The target is an alpha/beta hydrolase from Seleniivibrio, or possibly one domain of it: MKLLYFPGIQSIIAEEYDFAQSYKLVHLMEICDCEVFDYRNFDSKKTIERVRNYDVLFGSSFGGYFAFNMAVITGQKCISVNPSLYLDKRFSTLMEQYPNKLSFIKPAQVAAIKAEPMKSKHPNIHIMMNMDDEVLDSHKIVGIAERFGCNIYRYEKGGHQSSNFIGEMLPAIKQILSE

The starting design is a 76-residue minibinder: SNLALGRFLLQVLLAFEKVYAGDPEFKENKDAVKAFIEKMEAGQSVSSEEFRELFRRARRFILKIFDDNNVRSFFQ

A model of the two together, with the target as the first chain:
């Protein structure tokens, strides 16, 4: 089983180790043949064609936006954890904060992959949301996921960094990957 | 990409370098992942078999690091 991992924004902007991203990836590597998406080569049309070569798209936070929209377009199995599903509305602000580190990707490219609902339900897409996320508006994200008819997994506690990853999310992920 | 995957694995190893400074298996995995990254950045090719074996070993050792340091408890 081939998994394409869309990492969070810390993979681009961090000066230091991104412990939460690496922790998720290393556990996924135990159960899947993983590759990591490289945002430096982002092109929306090429990415849509590339993701068809993978059995599952996985995204966290920033990367959850990319994985989600690709899966709406392609019908690929998708798991998005605490996803920034309204990233297209936030990205210009992120560029103002990190103009040098984000200079290789433009707001228009982020907006270009935004998908509309293809149908009333998208059962291929699994959204895992910690309702206590301190970075993202969890109710807004759940609302978007509901409009797309996704499978939604709500957790009371875990925060943006997914402190509940091993105890709650990973068991559900393993079940999703077995289907 | 495999280069981006290698960079993530190196980040984990470097984060635990102080703890594992005298461990020869740590040094072996760190040096191997670092050499892979250097090859890829230089535009050199690495066979699919060499890549899979490298990352299989590195992943196994990193899971051991996580167990040894109770990283699960940190995220629970």
């Amino acid at each position: 089983m081939k998994l394409l991992y869309f990492p969070g924004i810390q993979s681009i902007i961090a000066e230091e180790y991104d412990f939460a991203q690496s922790y998720k990836l290393v556990h996924l590597m135990e159960i899947c043949d993983c590759e990591v998406f490289d945002y430096r080569n982002f092109d929306s049309k090429k990415t849509i064609e590339r993701v068809r070569n993978y059995d599952v798209l996985f995204g966290s936070s920033f990367g959850g936006y990319f994985a989600f929209n690709m899966a709406v377009i392609t019908g690929q199995k998708c798991i998005s954890v605490n996803p920034s599903l309204y990233l297209d509305k936030r990205f210009s602000t992120l560029m103002e904060q990190y103009p040098n580190k984000l200079s290789f990707i433009k707001p228009a490219q982020v907006a270009a992959i935004k998908a509309e609902p293809m149908k009333s339900k998208h059962p291929n897409i699994h959204i895992m949301m910690n309702m206590d996320d301190e970075v993202l508006d969890s109710h807004k994200i759940v609302g978007i996921a509901e409009r797309f008819g996704c499978n939604i997994y709500r957790y009371e506690k875990g925060g943006h960094q997914s402190s509940n990853f091993i105890g709650e999310m990973l068991p559900a992920i393993k079940q999703i990957l077995s289907e | 990409s495999n280069l981006a995957l290698g960079r993530f694995l190196l980040q984990v190893l470097l984060a635990f370098e102080k703890v594992y400074a005298g461990d020869p298996e740590f040094k072996e995995n760190k040096d191997a992942v670092k050499a892979f990254i250097e090859k890829m950045e230089a535009g050199q090719s690495v066979s699919s078999e060499e890549f899979r074996e490298l990352f299989r070993r590195a992943r196994r050792f990193i899971l051991k690091i996580f167990d040894d340091n109770n990283v699960r408890s940190f995220f629970q």

The site centres on the target's helical stretch from Phe19 to Glu30, flanked by a strand carrying Val36 and loops carrying Tyr17, Arg40 and Ser163. The binder meets it with its first, third and fourth helices. All structures and binding effects here are computed, so they are plausible estimates rather than measurements.

Each variant is compared with the parent sequence, the best design up to that point. Mutated positions always belong to the binder.

## Variant 1: position 66

Threonine in place of Phe66 appears detrimental to predicted binding. The phenyl ring, on the third helix, rests against the target's Tyr23 and Val26. Threonine is shorter and more polar, and probably cannot cover that surface, though the variant has no reliable pose to confirm this.

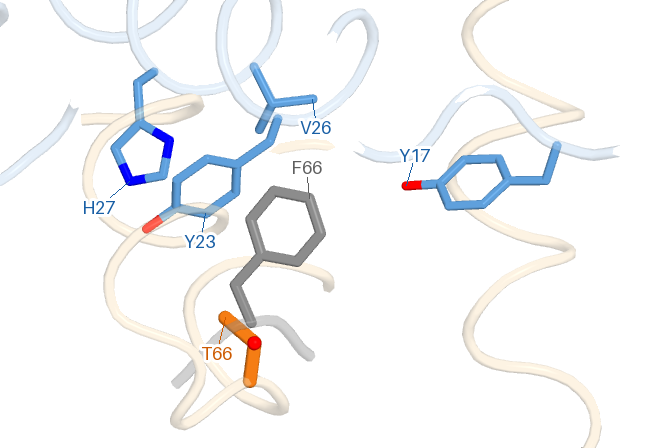
Thr66, overlaid on the parent pose near the target's Tyr23 and Val26, with the old side chain gray, the new one orange and target residues blue. In every panel, a dashed line is a polar contact in that particular model; some don't hold up in repeat predictions, and the text doesn't count them.

## Variant 2: positions 9 and 75

With tyrosine in place of Leu9 and leucine in place of Phe75, predicted binding decreases. In the parent, Leu9 touches the target's Met29, while Phe75, on the fourth helix, spans the target's Phe19, Ala20, Tyr23 and Ser163. The variant's placement is uncertain, and either the added bulk or the missing ring could be responsible.

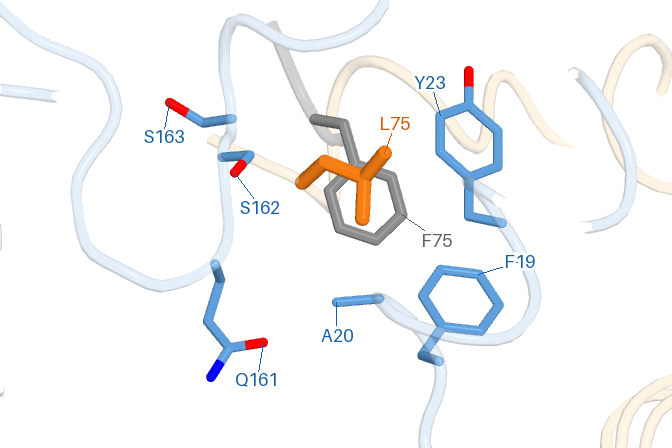
Leucine in place of Phe75, overlaid on the parent pose near the target's Phe19, Ala20, Tyr23 and Ser163.

## Variant 3: positions 2 and 59

The variant with alanine in place of Asn2 and proline in place of Arg59 is predicted to bind worse. Asn2 only grazes the target's Glu35, whereas Arg59 lies against the target's Met29 and Glu30. Proline lacks a backbone amide hydrogen and may disturb the third helix, but no dependable pose emerges and the two effects cannot be separated.

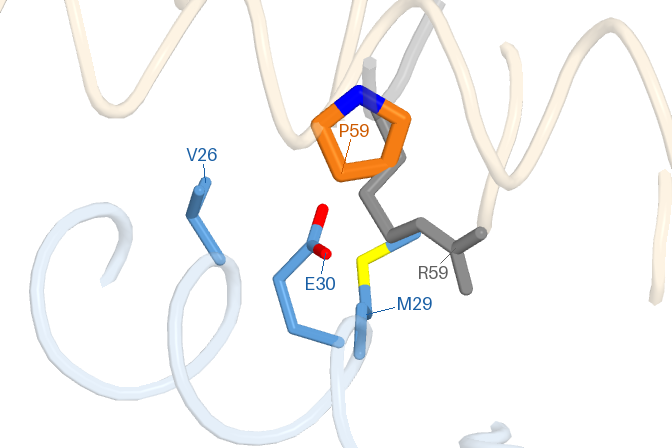
Proline in place of Arg59, with the target's Val26, Met29 and Glu30.

## Variant 4: position 66

In this binder, valine in place of Phe66 reduces predicted binding, again leaving the pose unsettled. Valine resembles threonine in shape but has no hydroxyl, so polarity alone is unlikely to explain the earlier result. Both side chains probably lack the ring's reach toward the target's Tyr23 and Val26.

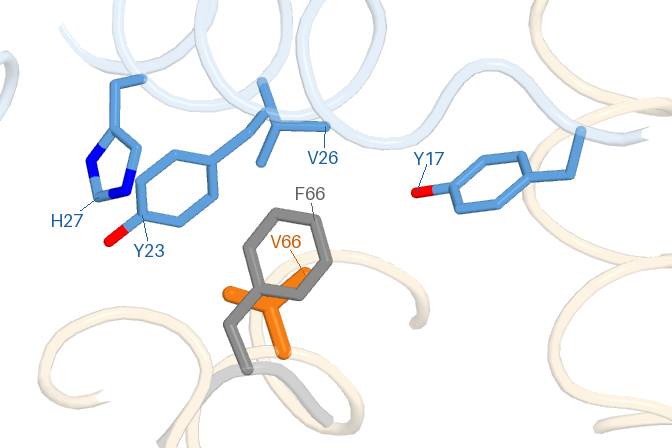
Valine in place of Phe66, with the target's Tyr23 and Val26.

## Variant 5: positions 59 and 72

Methionine in place of both Arg59 and Arg72 gives what is expected to be a worse binder. The parent's Arg59 meets the target's Met29 and Glu30, and its Arg72 meets the target's Ile166. Methionine keeps a long, flexible chain but gives up charge and strong hydrogen bonding. With no trustworthy pose, the cause stays open.

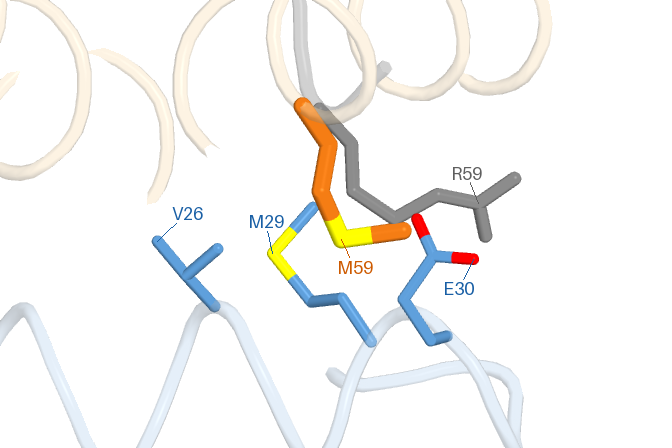
Methionine in place of Arg59, with the target's Val26, Met29 and Glu30.

## Variant 6: positions 5 and 9

Methionine in place of Leu5, with serine in place of Leu9, appears unfavorable for predicted binding. These first-helix leucines cover a hydrophobic patch on the target, Leu5 over Leu25 and Val36, and Leu9 over Met29. Serine in particular would leave less nonpolar surface, but neither mutation is isolated and the new pose is doubtful.

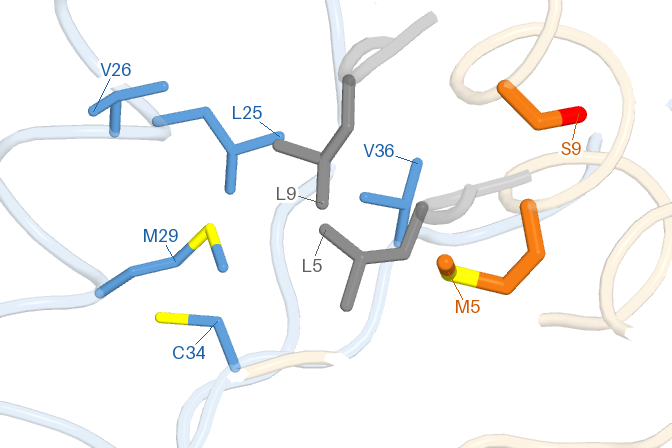
Met5 and Ser9, overlaid on the parent pose near the target's Leu25, Met29 and Val36.

## Variant 7: positions 59 and 72

With asparagine in place of Arg59 and glutamate in place of Arg72, predicted binding increases greatly. Asn59 keeps contact with the target's Met29, adds contact with its Val26, and hydrogen-bonds to the Val26 backbone and to Glu30. A short amide seems suited to this spot, offering hydrogen bonds that proline and methionine cannot match.

Glu72 lies against the target's Tyr23, where arginine touched Ile166. Elsewhere, the binder's Arg7 no longer sits close to the target's like-charged Arg40. The gain belongs to the pair of mutations, and both enter the parent sequence.

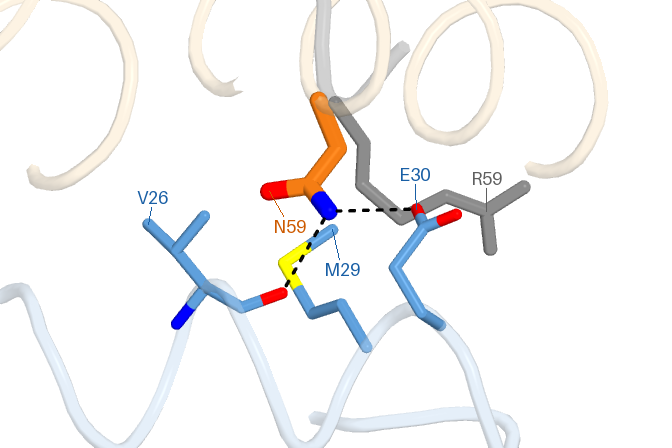
Asparagine in place of Arg59, with the target's Val26, Met29 and Glu30.

## Variant 8: positions 4 and 15

The variant with leucine in place of Ala4 and valine in place of Ala15 is predicted to bind better. On the first helix, Ala4 reaches only the target's Val36, while leucine extends to its Ala14 and Asp38 as well. Val15 keeps alanine's contact with the target's Tyr17. The added nonpolar surface plausibly outweighs a few contacts lost elsewhere, and both mutations are carried forward.

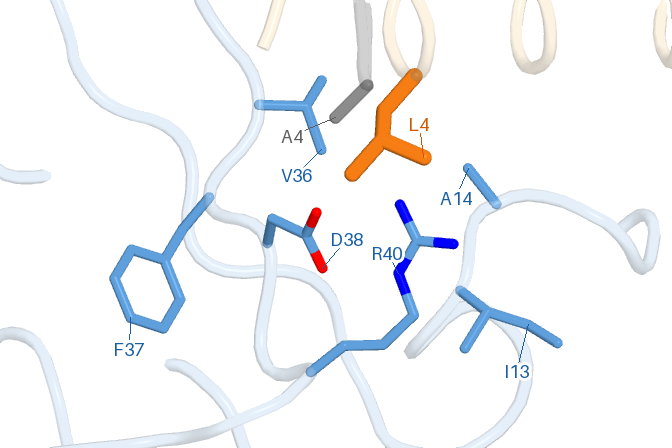
Leucine in place of Ala4, with the target's Ala14, Val36 and Asp38.

## Variant 9: positions 4 and 75

In this binder, tyrosine in place of Leu4 together with lysine in place of Phe75 sharply reduces predicted binding. Tyr4 gains a hydrogen bond to the target's Arg40 but leaves its Ala14 and Val36. Lys75 abandons the target's Phe19, Tyr23 and Ser163, merely brushing Gln10 and Gln161, and the pose shifts. One new hydrogen bond seems poor compensation for lost packing at both positions.

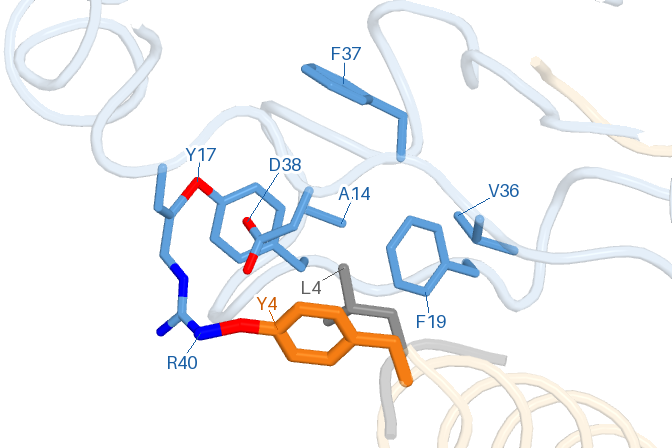
Tyrosine in place of Leu4, with the target's Ala14, Val36, Asp38 and Arg40.

## Variant 10: position 63

Isoleucine in place of Leu63 gives what is expected to be a worse binder. From the third helix, leucine touches the target's Val26, His27 and Glu30. Isoleucine branches nearer the backbone and loses His27, which may account for the decline.

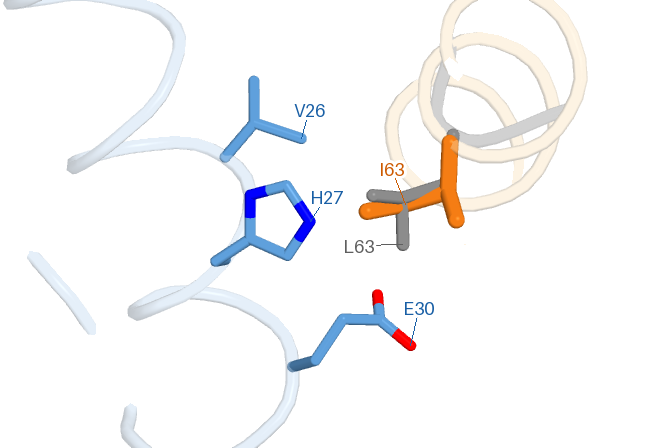
Isoleucine in place of Leu63, with the target's Val26, His27 and Glu30.

## Variant 11: position 12

Aspartate in place of Val12 appears beneficial to predicted binding. Valine, on the first helix, simply rests against the target's Tyr17. Aspartate keeps that contact and hydrogen-bonds to both Tyr17 and the target's Ser22, whose hydroxyls are natural partners for a carboxylate. The binder's Phe16 also regains the target's Phe19, and its Phe66 reaches Ser22. This single mutation joins the parent sequence.

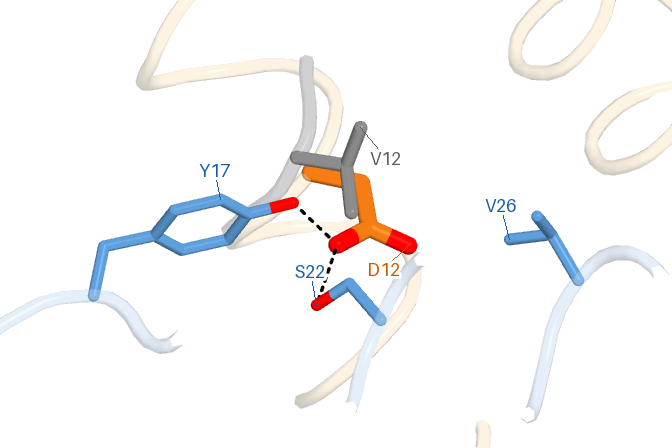
Aspartate in place of Val12, with the target's Tyr17 and Ser22.

## Variant 12: position 8

With valine in place of Phe8, predicted binding decreases steeply. The ring projects from the first helix to the target's Pro7, Leu25 and Val36, and valine retains only Leu25. Since both side chains are hydrophobic, size and shape are the likely requirement here.

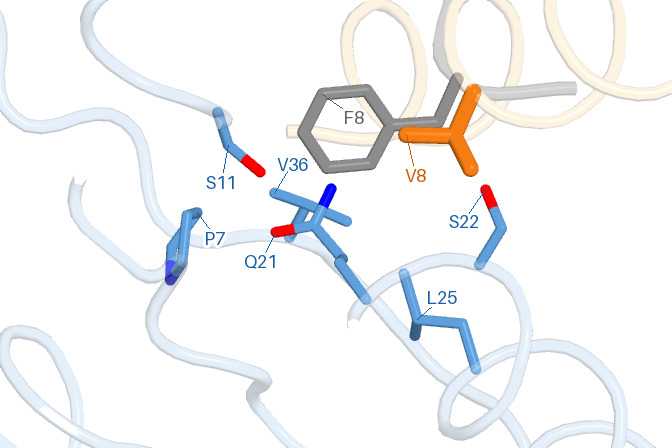
Valine in place of Phe8, with the target's Pro7, Leu25 and Val36.

## Variant 13: position 63

The variant with isoleucine in place of Leu63, now in the parent containing Asp12, is predicted to bind about as well. It again keeps the target's Val26 and Glu30 and loses His27, so the contacts do not explain the different outcome, and His27 contact is apparently dispensable here. The parent retains leucine.

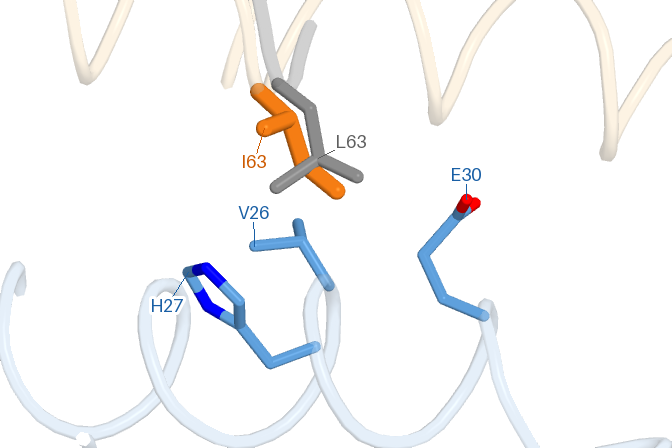
Isoleucine in place of Leu63, beside the target's Val26, His27 and Glu30.

## Variant 14: positions 51 and 74

In this binder, arginine in place of Phe51 with leucine in place of Phe74 scarcely alters predicted binding. Phe51, on the third helix, has no lasting target contact, whereas arginine forms a salt bridge with the target's Asp33. On the fourth helix, Leu74 loses the ring's contact with the target's Phe19. The effects may cancel, or both may be small. Neither mutation is kept.

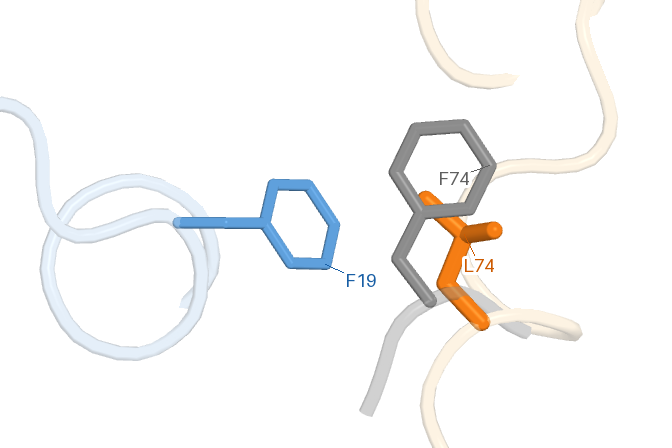
Leucine in place of Phe74, with the target's Phe19.

## Variant 15: positions 1 and 75

Histidine in place of Ser1, with tryptophan in place of Phe75, gives what is expected to be a much worse binder. Ser1 makes backbone hydrogen bonds with the target's strand at Glu35 and Val36, and His1 loses both. Trp75 keeps the target's Phe19, Ala20, Tyr23 and Ser163, dropping only Gln161. The contacts point toward the loosened terminus, although the larger ring may share the cost.

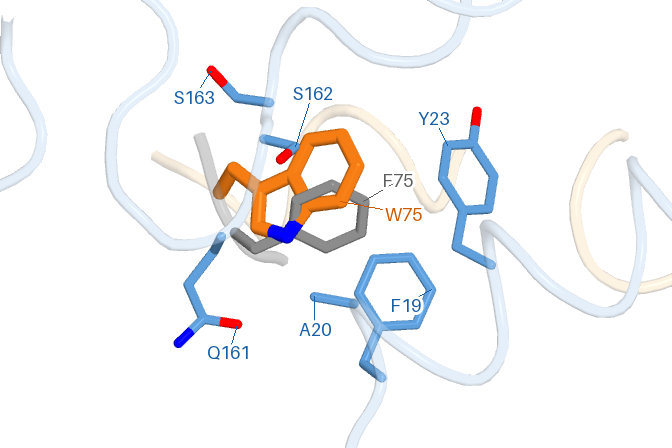
Tryptophan in place of Phe75, with the target's Phe19, Ala20, Tyr23, Gln161 and Ser163.

## Variant 16: position 60

Histidine in place of Arg60 appears detrimental to predicted binding. Arginine reaches from the third helix to form a salt bridge with the target's Glu30. Histidine, shorter and mostly uncharged at neutral pH, hardly meets it. First-helix contacts also rearrange, but the lost ion pair is the simplest explanation.

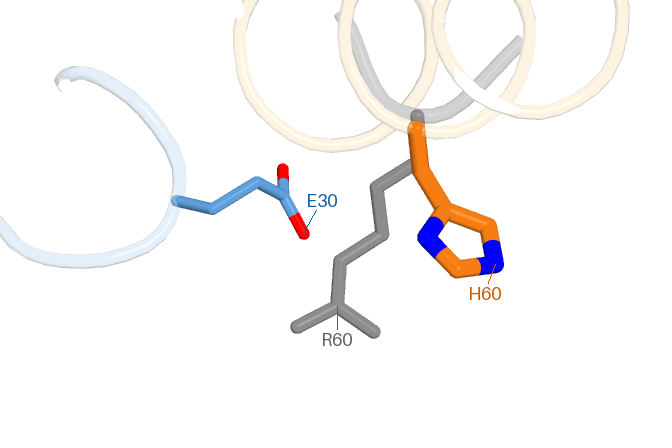
Histidine in place of Arg60, with the target's Glu30.

## What the target wants

The best design is variant 11, which combines Leu4, Asp12, Val15, Asn59 and Glu72. It has a confidently modelled interface and is predicted to bind far better than the starting design.

Its sequence is: SNLLLGRFLLQDLLVFEKVYAGDPEFKENKDAVKAFIEKMEAGQSVSSEEFRELFRRANRFILKIFDDNNVESFFQ

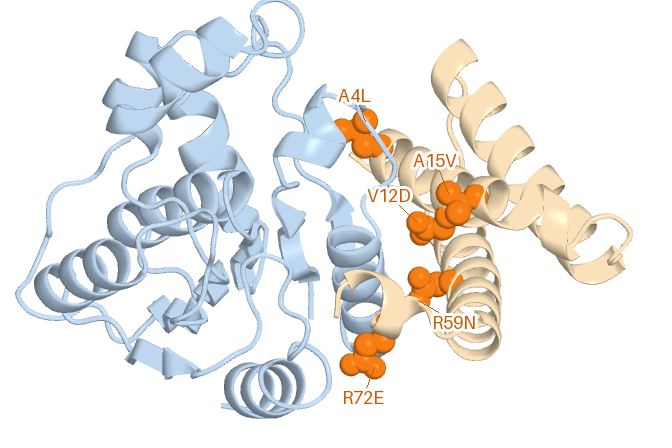
The final complex, with the target pale blue, the binder pale orange and side chains that differ from the start as orange spheres.

The predictions favor broad hydrophobic cover of the target's helix and neighboring strand. The clearest needs are phenylalanine at binder position 8, against the target's Pro7, Leu25 and Val36, and at 66, against its Tyr23 and Val26. Leucines at 4, 5, 9 and 63, valine at 15 and phenylalanine at 75 complete this surface, though all but Leu63 are tested only in pairs.

They also favor polar side chains matched to specific partners: aspartate at 12 for the target's Tyr17 and Ser22, and arginine at 60 for its Glu30. Asparagine at 59, facing the target's Val26 backbone and Glu30, is favored jointly with glutamate at 72, which hydrogen-bonds to the target's Tyr23 in the final model.

The predictions argue against small branched residues at 8 or 66 and against giving up the salt bridge at 60. More tentatively, they discourage replacing Phe75 or disturbing the backbone hydrogen bonds between Ser1 and the target's strand.